# A helical minibinder against Shewanella FliT

The starting design is a 63-residue minibinder that lays its second helix along the flagellar protein FliT from Shewanella. Every structure here is modelled, and every change in binding is a computed estimate rather than a measurement.

Target sequence: MSESINAHAELQLVNKLVHETLSHLDTVVGNLDESEELASILQELINRRQELLLQWLPDTTQDDVTLLTEQQKLSLTFEQCVANVRQQYANELALRKSNTSKVNLYKTLDANR

Starting binder: MAEEKIKKLEKKLKELEKEIEEATKNPKDPEDELKLLELKFQYAAIKIQILIQLIEKIKEEIK

Predicted starting complex, target first:
Amino acid sequence: MSESINAHAELQLVNKLVHETLSHLDTVVGNLDESEELASILQELINRRQELLLQWLPDTTQDDVTLLTEQQKLSLTFEQCVANVRQQYANELALRKSNTSKVNLYKTLDANR
Amino acid sequence: MAEEKIKKLEKKLKELEKEIEEATKNPKDPEDELKLLELKFQYAAIKIQILIQLIEKIKEEIK
Repeated sequence: MSESINAHAELQLVNKLVHETLSHLDTVVGNLDESEELASILQELINRRQELLLQWLPDTTQDDVTLLTEQQKLSLTFEQCVANVRQQYANELALRKSNTSKVNLYKTLDANR
Repeated sequence: MAEEKIKKLEKKLKELEKEIEEATKNPKDPEDELKLLELKFQYAAIKIQILIQLIEKIKEEIK
């Protein structure tokens, strides 16, 4: 009983921190040092979340279906947040590649002169 | 169905682990760092997807 309460409390805390870390990542696109720090924190939190849920899942019963559904819905929300963050960093990479391609184009046109 | 999806996702996860390891060895410029970050986010997304499929499988077994 005491261990089950502590595991659920830790899961709630980890879920909150995952959400906060993902929100923070939205604000630091372009600051690569801060992004790497937050990405490492996110990876540790996701790993811990998975550990907690995987320890619980084999012990679940019909009485747990509501809690399982809540964690599944939250997992879908987190997946969408990660996808949004991925898109922001993919956009940043594409922007930097586009700037490089413009420089290369000018070098090619200049050479044909 | 769920088991097949999990196996495909686990294979992708292993491929991403290799890609992240390779990218970590020689990060030389900001584009390499952005690619590494994108790979790490893809890895996180796949771990979450595996958990979603595991929860669905267990909910069906409890039924």

Near the helix's beginning, binder Leu34 and Phe41 rest against a largely hydrophobic surface around target Tyr89. In the middle, binder Ile48 meets target Ile46 and Phe78. Toward the end, binder Ile52, Ile55, Glu56 and Lys59 surround target Gln72. Mutations always refer to the binder, and each candidate is built on and compared with the baseline, the best design so far.

## Along the binding helix

The first candidate combines Glu31 to Arg, Glu33 to Phe, Ala44 to Thr and Ile52 to Glu. In that order, the original residues touch target Leu93, Leu32, Ile46 (lightly), and Gln72, Ser75 and Leu76. The predicted effect is negative, and the binder cannot be placed reliably. A charge beside target Leu76 may be costly, though no mutation is isolated.

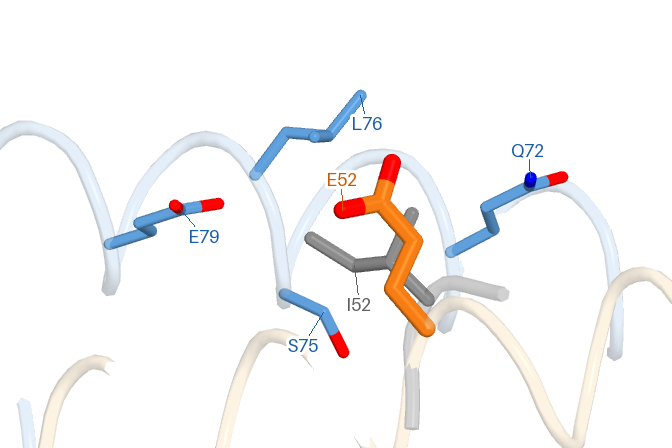
Ile52 to Glu near target Gln72, Ser75, Leu76 and Glu79, with the old side chain gray, the new one orange and target residues blue. Dashes in these pictures mark polar contacts in a single prediction; the text counts only contacts that most of the models share.

Next come Glu33 to Pro, Phe41 to Lys, Gln42 to Glu and Ile58 to Leu. Glu33 lies against target Leu32, Phe41 among target Leu25, Leu42, Val85 and Tyr89, Gln42 against target Arg86, and Ile58 against target Leu57. Predicted binding is about unchanged. However, the binder adopts another pose, with Lys41 hydrogen bonding to target Leu57 and Thr60, so this does not show that the original site accepts lysine.

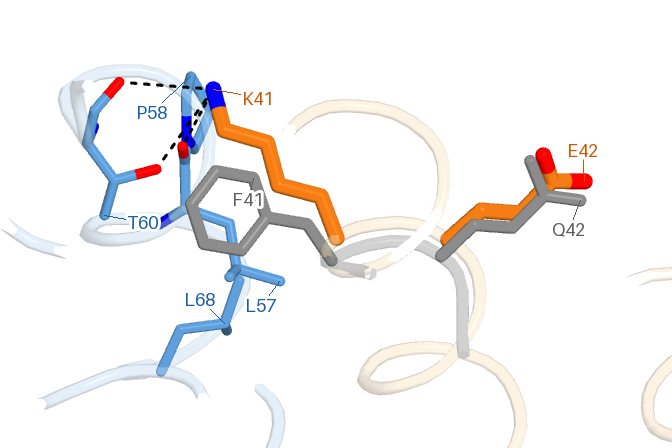
Phe41 to Lys and Gln42 to Glu, overlaid near target Leu57, Pro58, Thr60 and Leu68.

Glu38 to Gln neutralizes a residue that forms a salt bridge with target Arg86. This is expected to reduce affinity, and the pose becomes uncertain. Since glutamine is similar in size, the missing charge is the likely cause.

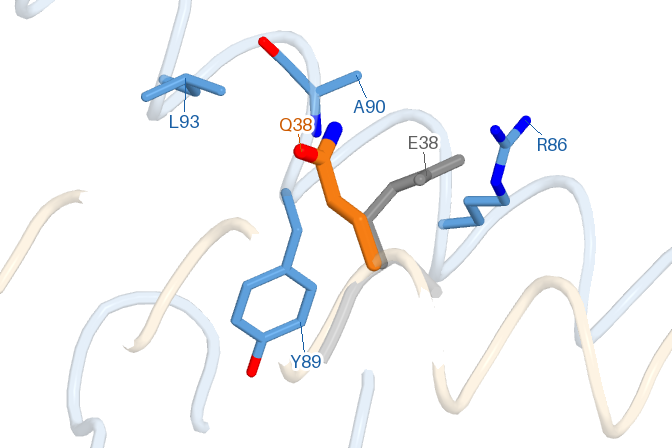
Glu38 to Gln beside target Arg86, Tyr89, Ala90 and Leu93.

## Around target Gln72 and Thr60

Glu56 to Ile replaces a hydrogen-bond partner of target Gln72. It is predicted to impair binding greatly, leaving no dependable pose. Isoleucine's side chain cannot hydrogen bond, and its branched, nonpolar shape may also suit this spot poorly.

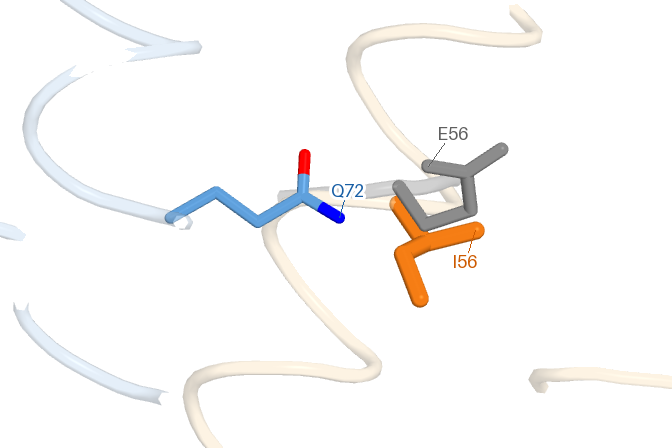
Glu56 to Ile beside target Gln72.

Another candidate joins Leu37 to Met, Gln49 to Tyr, Leu51 to Phe and Glu56 to Asp. Leu37 touches target Ser35, Glu36 and Tyr89, and Leu51 touches target Gln50 and Leu53. Gln49 and Glu56 hydrogen bond to target Glu79 and Gln72, respectively. The predicted effect is negative, with no trustworthy placement. The rings may crowd the interface, or aspartate may be too short.

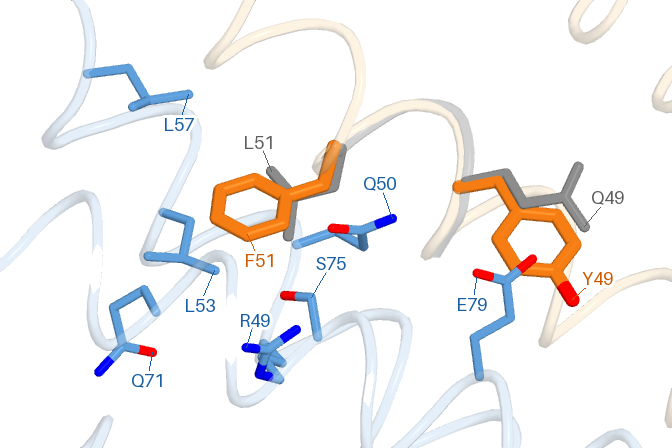
Leu51 to Phe and Gln49 to Tyr on the earlier pose, near target Gln50, Leu53 and Glu79.

Ile62 to Gln alters the helix's end, which rests on target Thr60, Thr61 and Gln62. Expected affinity holds steady. The glutamine hydrogen bonds to target Thr60, perhaps offsetting contacts that binder Ile55 and Lys59 lose.

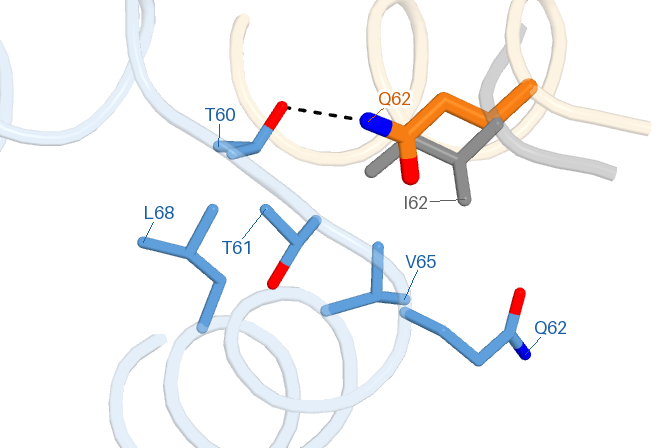
Ile62 to Gln near target Thr60, Thr61 and Gln62.

Ile55 to Trp enlarges a residue enclosed by target Leu57, Leu68, Gln71 and Gln72. The mutation is predicted to impair binding, and the model settles on no clear pose. The indole is probably too large for this space.

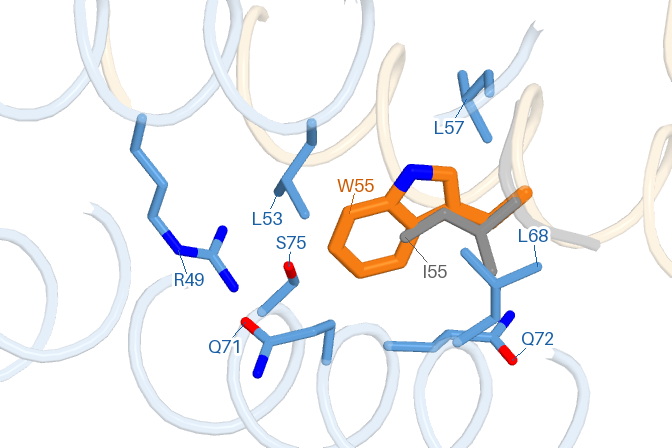
Ile55 to Trp among target Leu57, Leu68, Gln71 and Gln72.

Ile58 to Ala shortens a side chain that leans on target Leu57. This is expected to enhance affinity greatly, and it becomes the baseline. Alanine still touches that leucine, so the contacts do not explain the gain. Less bulk may let the helix seat better, and alanine also favors helix formation.

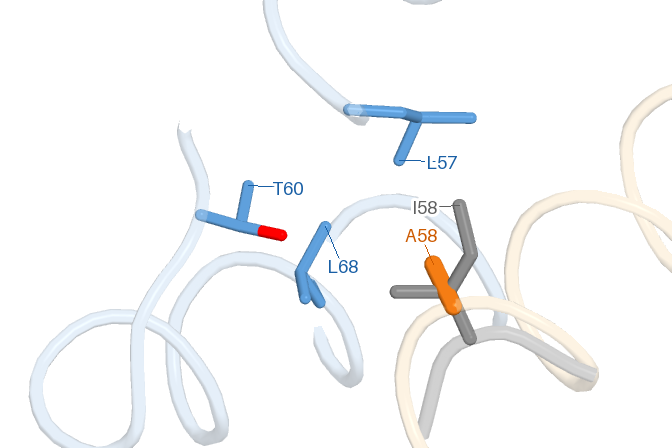
Ile58 to Ala near target Leu57, Thr60 and Leu68.

With Ala58 carried forward, Lys59 to Ser trims a residue that touches target Leu68 and hydrogen bonds to target Thr69 and Gln72. The predicted effect is neutral. Serine only grazes target Leu68, and binder Glu56 also loses its bond to target Gln72. These bonds appear dispensable here, so losing one probably does not fully explain the Ile56 result.

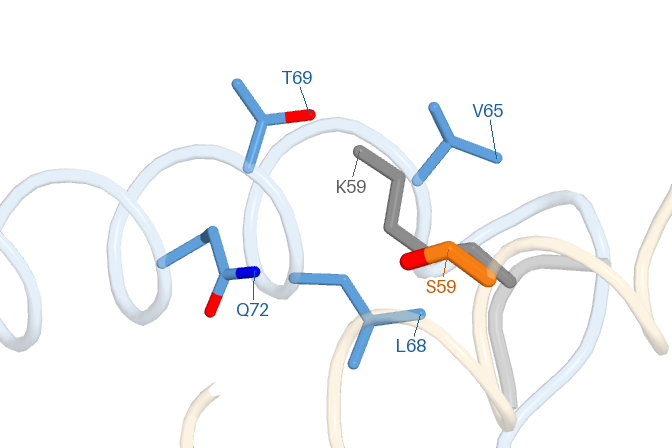
Lys59 to Ser near target Leu68, Thr69 and Gln72.

The next candidate carries Lys47 to Gln, Glu56 to Ile, Lys59 to Phe and Ile62 to Met. Lys47 hydrogen bonds to target Asn47, Glu56 and Lys59 to target Gln72, and Ile62 covers the target's Thr60 loop and Val65. A large reduction in affinity is expected. Phe59 and Met62 turn up by target Leu32, at the opposite end of the site. Ile56, unfavorable alone on the earlier baseline, is a plausible contributor.

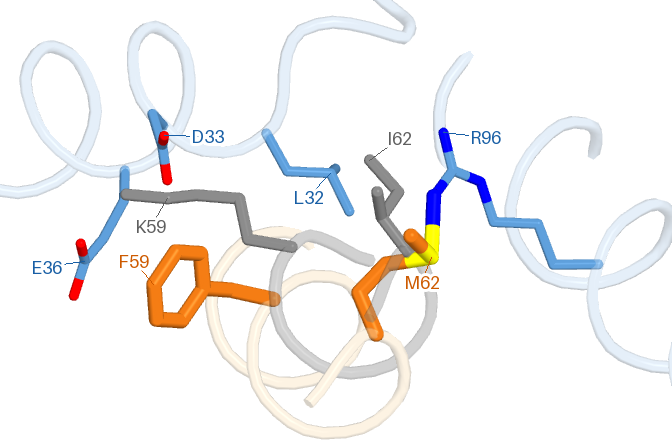
Ile62 to Met and Lys59 to Phe, overlaid near target Leu32, Asp33, Glu36 and Arg96.

Ile62 to Met is then tried alone, at the same target loop and Val65. Predicted binding stays level. Methionine keeps the loop contacts and adds a backbone hydrogen bond with target Gln62, suggesting that it does not drive the preceding loss by itself.

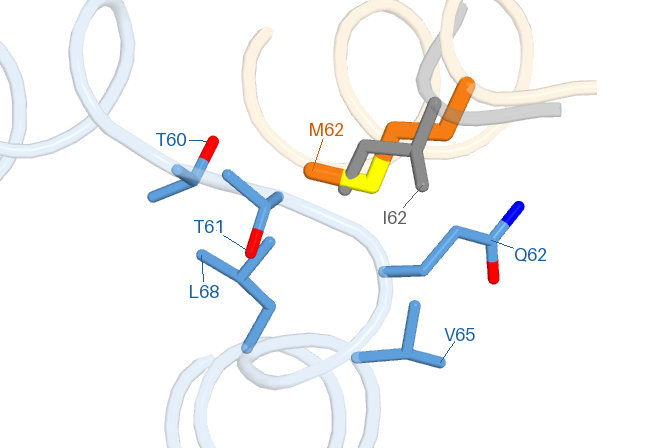
Ile62 to Met near target Thr60, Thr61, Gln62 and Val65.

## The middle of the helix and its flanks

Ile52 to Val removes a carbon from a residue lying against target Gln72, Ser75 and Leu76. No real change in affinity is expected. Valine preserves these contacts, so a slightly smaller branched hydrophobe seems sufficient.

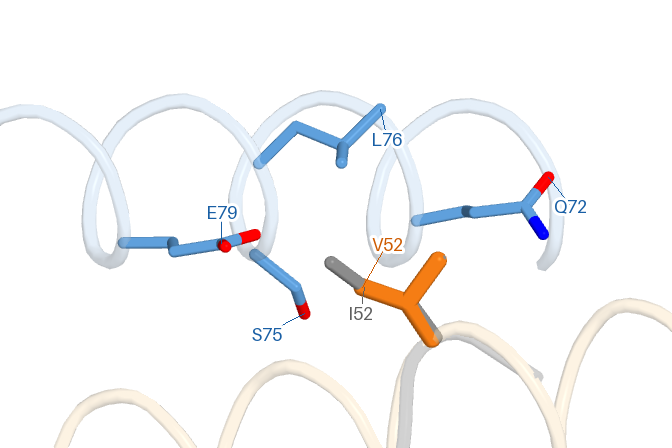
Ile52 to Val beside target Gln72, Ser75 and Leu76.

Glu33 to Asp, Lys40 to Met, Ile48 to Val and Lys59 to Arg arrive together. Glu33 touches target Leu32, Lys40 forms a salt bridge with target Glu36, Ile48 nestles by target Ile46 and Phe78, and Lys59 bonds to target Thr69 and Gln72. The predicted effect is strongly negative. Val48 keeps its partners, but the salt bridge and the position 59 hydrogen bonds disappear, while Asp33 sits near target Glu36. Repulsion between these acids may contribute.

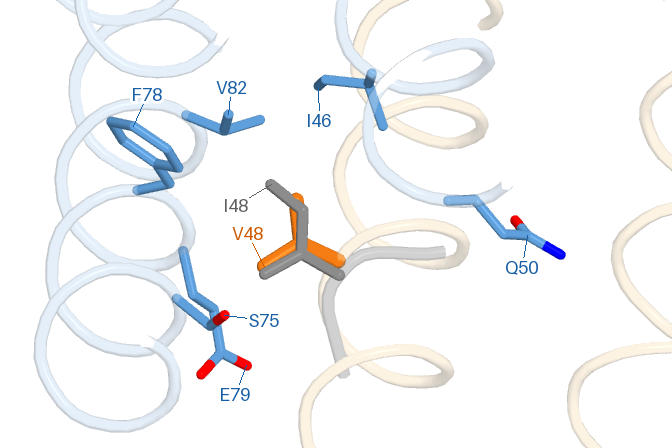
Ile48 to Val among target Ile46, Ser75, Phe78 and Glu79.

Glu31 to Thr, Leu34 to Gln, Glu56 to His and Ile62 to Phe span the helix. Glu31 and Leu34 both contact target Leu93, Glu56 bonds to target Gln72, and Ile62 meets the target's Thr60 loop. Expected affinity is much the same. The binder lies roughly reversed, with Phe62 against target Leu93, Arg96 and Lys97, so little can be inferred about the original contacts.

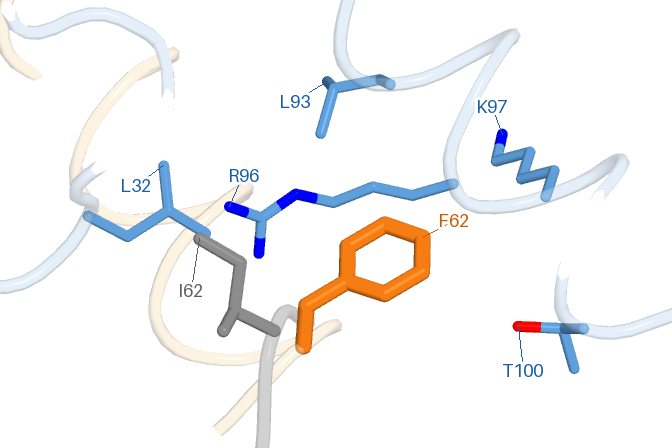
Ile62 to Phe, overlaid near target Leu93, Arg96 and Lys97.

Ile62 to Asn puts a short amide where isoleucine touches target Thr60, Thr61, Gln62 and Val65. It is predicted neither to improve nor to impair binding. Asparagine hydrogen bonds to target Thr60, apparently a fair exchange for nonpolar contact.

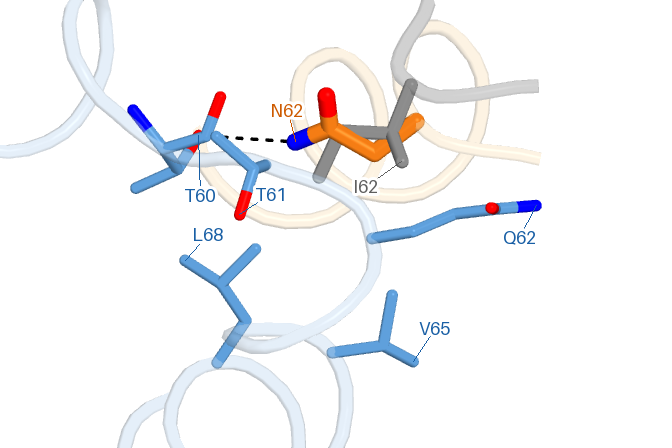
Ile62 to Asn near target Thr60, Thr61 and Gln62.

A further candidate pairs Glu31 to Gln and Leu34 to Ile, both beside target Leu93, with Lys47 to Phe and Ile48 to Leu. Lys47 bonds to target Asn47, and Ile48 contacts target Ile46 and Phe78. The set is predicted to impair binding severely. The pose changes, taking Ile34 to target Leu57 and Phe47 to target Glu79 and Val82. Losing a polar partner for target Asn47 may matter, but the mutations cannot be separated.

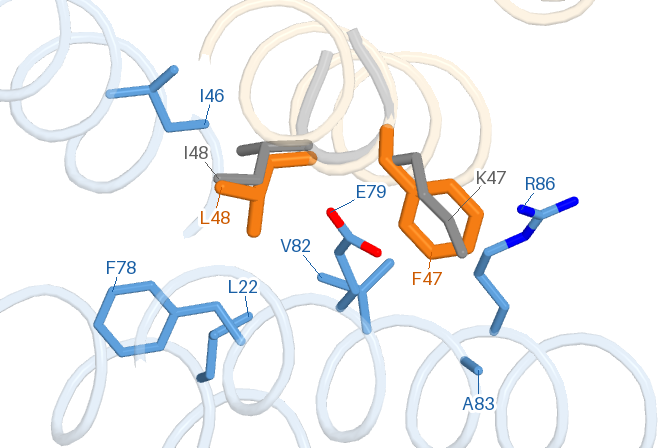
Ile48 to Leu and Lys47 to Phe, overlaid near target Ile46, Phe78, Glu79 and Val82.

## Near target Leu32 and Asn47

Pro30 to Tyr changes a residue touching target Leu32. The predicted effect is negligible. Tyrosine also reaches target Arg96 and hydrogen bonds to the backbone of target Gly30, but these peripheral contacts seem to add little.

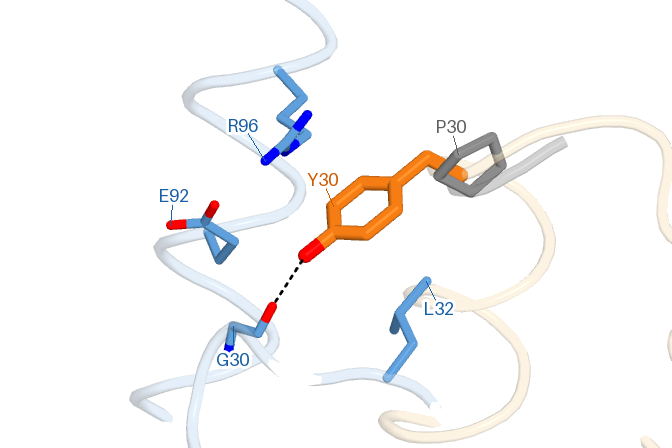
Pro30 to Tyr near target Gly30, Leu32 and Arg96.

Lys47 to Arg keeps the charge on a residue hydrogen bonded to target Asn47. Affinity is expected to remain similar. Arginine bonds to both target Asn47 and Gln50, suggesting that either long basic residue suits these amides.

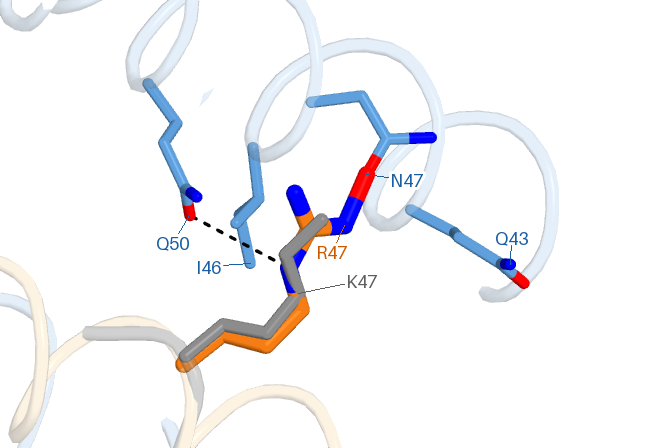
Lys47 to Arg near target Gln43, Asn47 and Gln50.

Another candidate brings Glu33 to Lys, Ala44 to Ile, Lys47 to Gln and Ile62 to Leu. Glu33 contacts target Leu32, Ala44 only brushes target Ile46 and Val82, Lys47 bonds to target Asn47, and Ile62 covers the target's Thr60 loop. The combination is predicted to improve binding and becomes the baseline.

Ile44 now fits against target Leu42, Gln43, Ile46 and Val82, while Gln47 hydrogen bonds to target Gln43 and Asn47. Lys33 and Leu62 keep similar neighbors, and binder Lys40 loses its salt bridge. Fuller hydrophobic packing and better charge matching near target Asp33 and Glu36 are plausible reasons, though neither is tested alone.

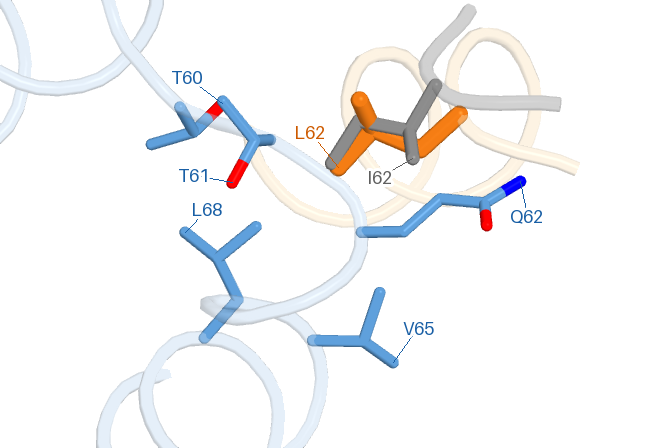
Ile62 to Leu near target Thr60, Thr61, Gln62 and Val65.

## The complete interface

The best design carries Lys33, Ile44, Gln47, Ala58 and Leu62. Its modelled interface is confident, and it is expected to bind far better than the starting design.

Final binder: MAEEKIKKLEKKLKELEKEIEEATKNPKDPEDKLKLLELKFQYIAIQIQILIQLIEKAKEELK

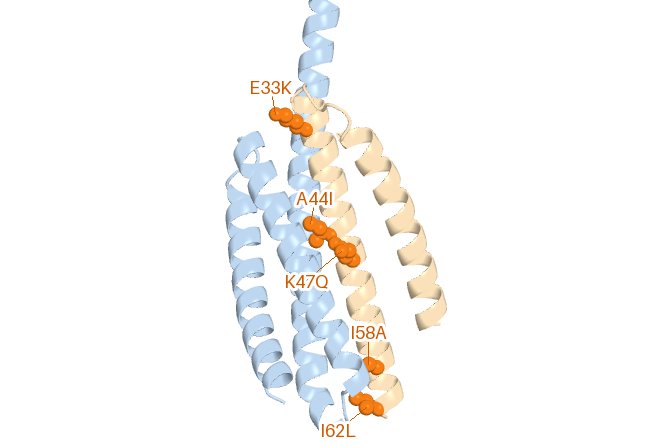
The final complex, with the target pale blue, the binder pale orange and side chains that differ from the start as orange spheres.

The predictions favor a helix with a hydrophobic stripe. Binder Leu34, Leu37 and Phe41 cover the surface around target Tyr89, and Ile44 and Ile48 meet target Ile46, although none of these is tested singly. Position 52 takes isoleucine or valine, and position 55 prefers isoleucine to tryptophan. The clearest single gain comes from a small residue, alanine, at position 58.

Among polar contacts, the predictions favor glutamate at 38 opposite target Arg86, glutamate at 56, and a hydrogen-bonding side chain at 47 facing target Asn47. Positions 30, 59 and 62 tolerate substitution. The changes to avoid are neutralizing Glu38, adding a large ring at 55 and putting isoleucine at 56. More tentatively, the predictions also disfavor a charge at 52 and aspartate at 33.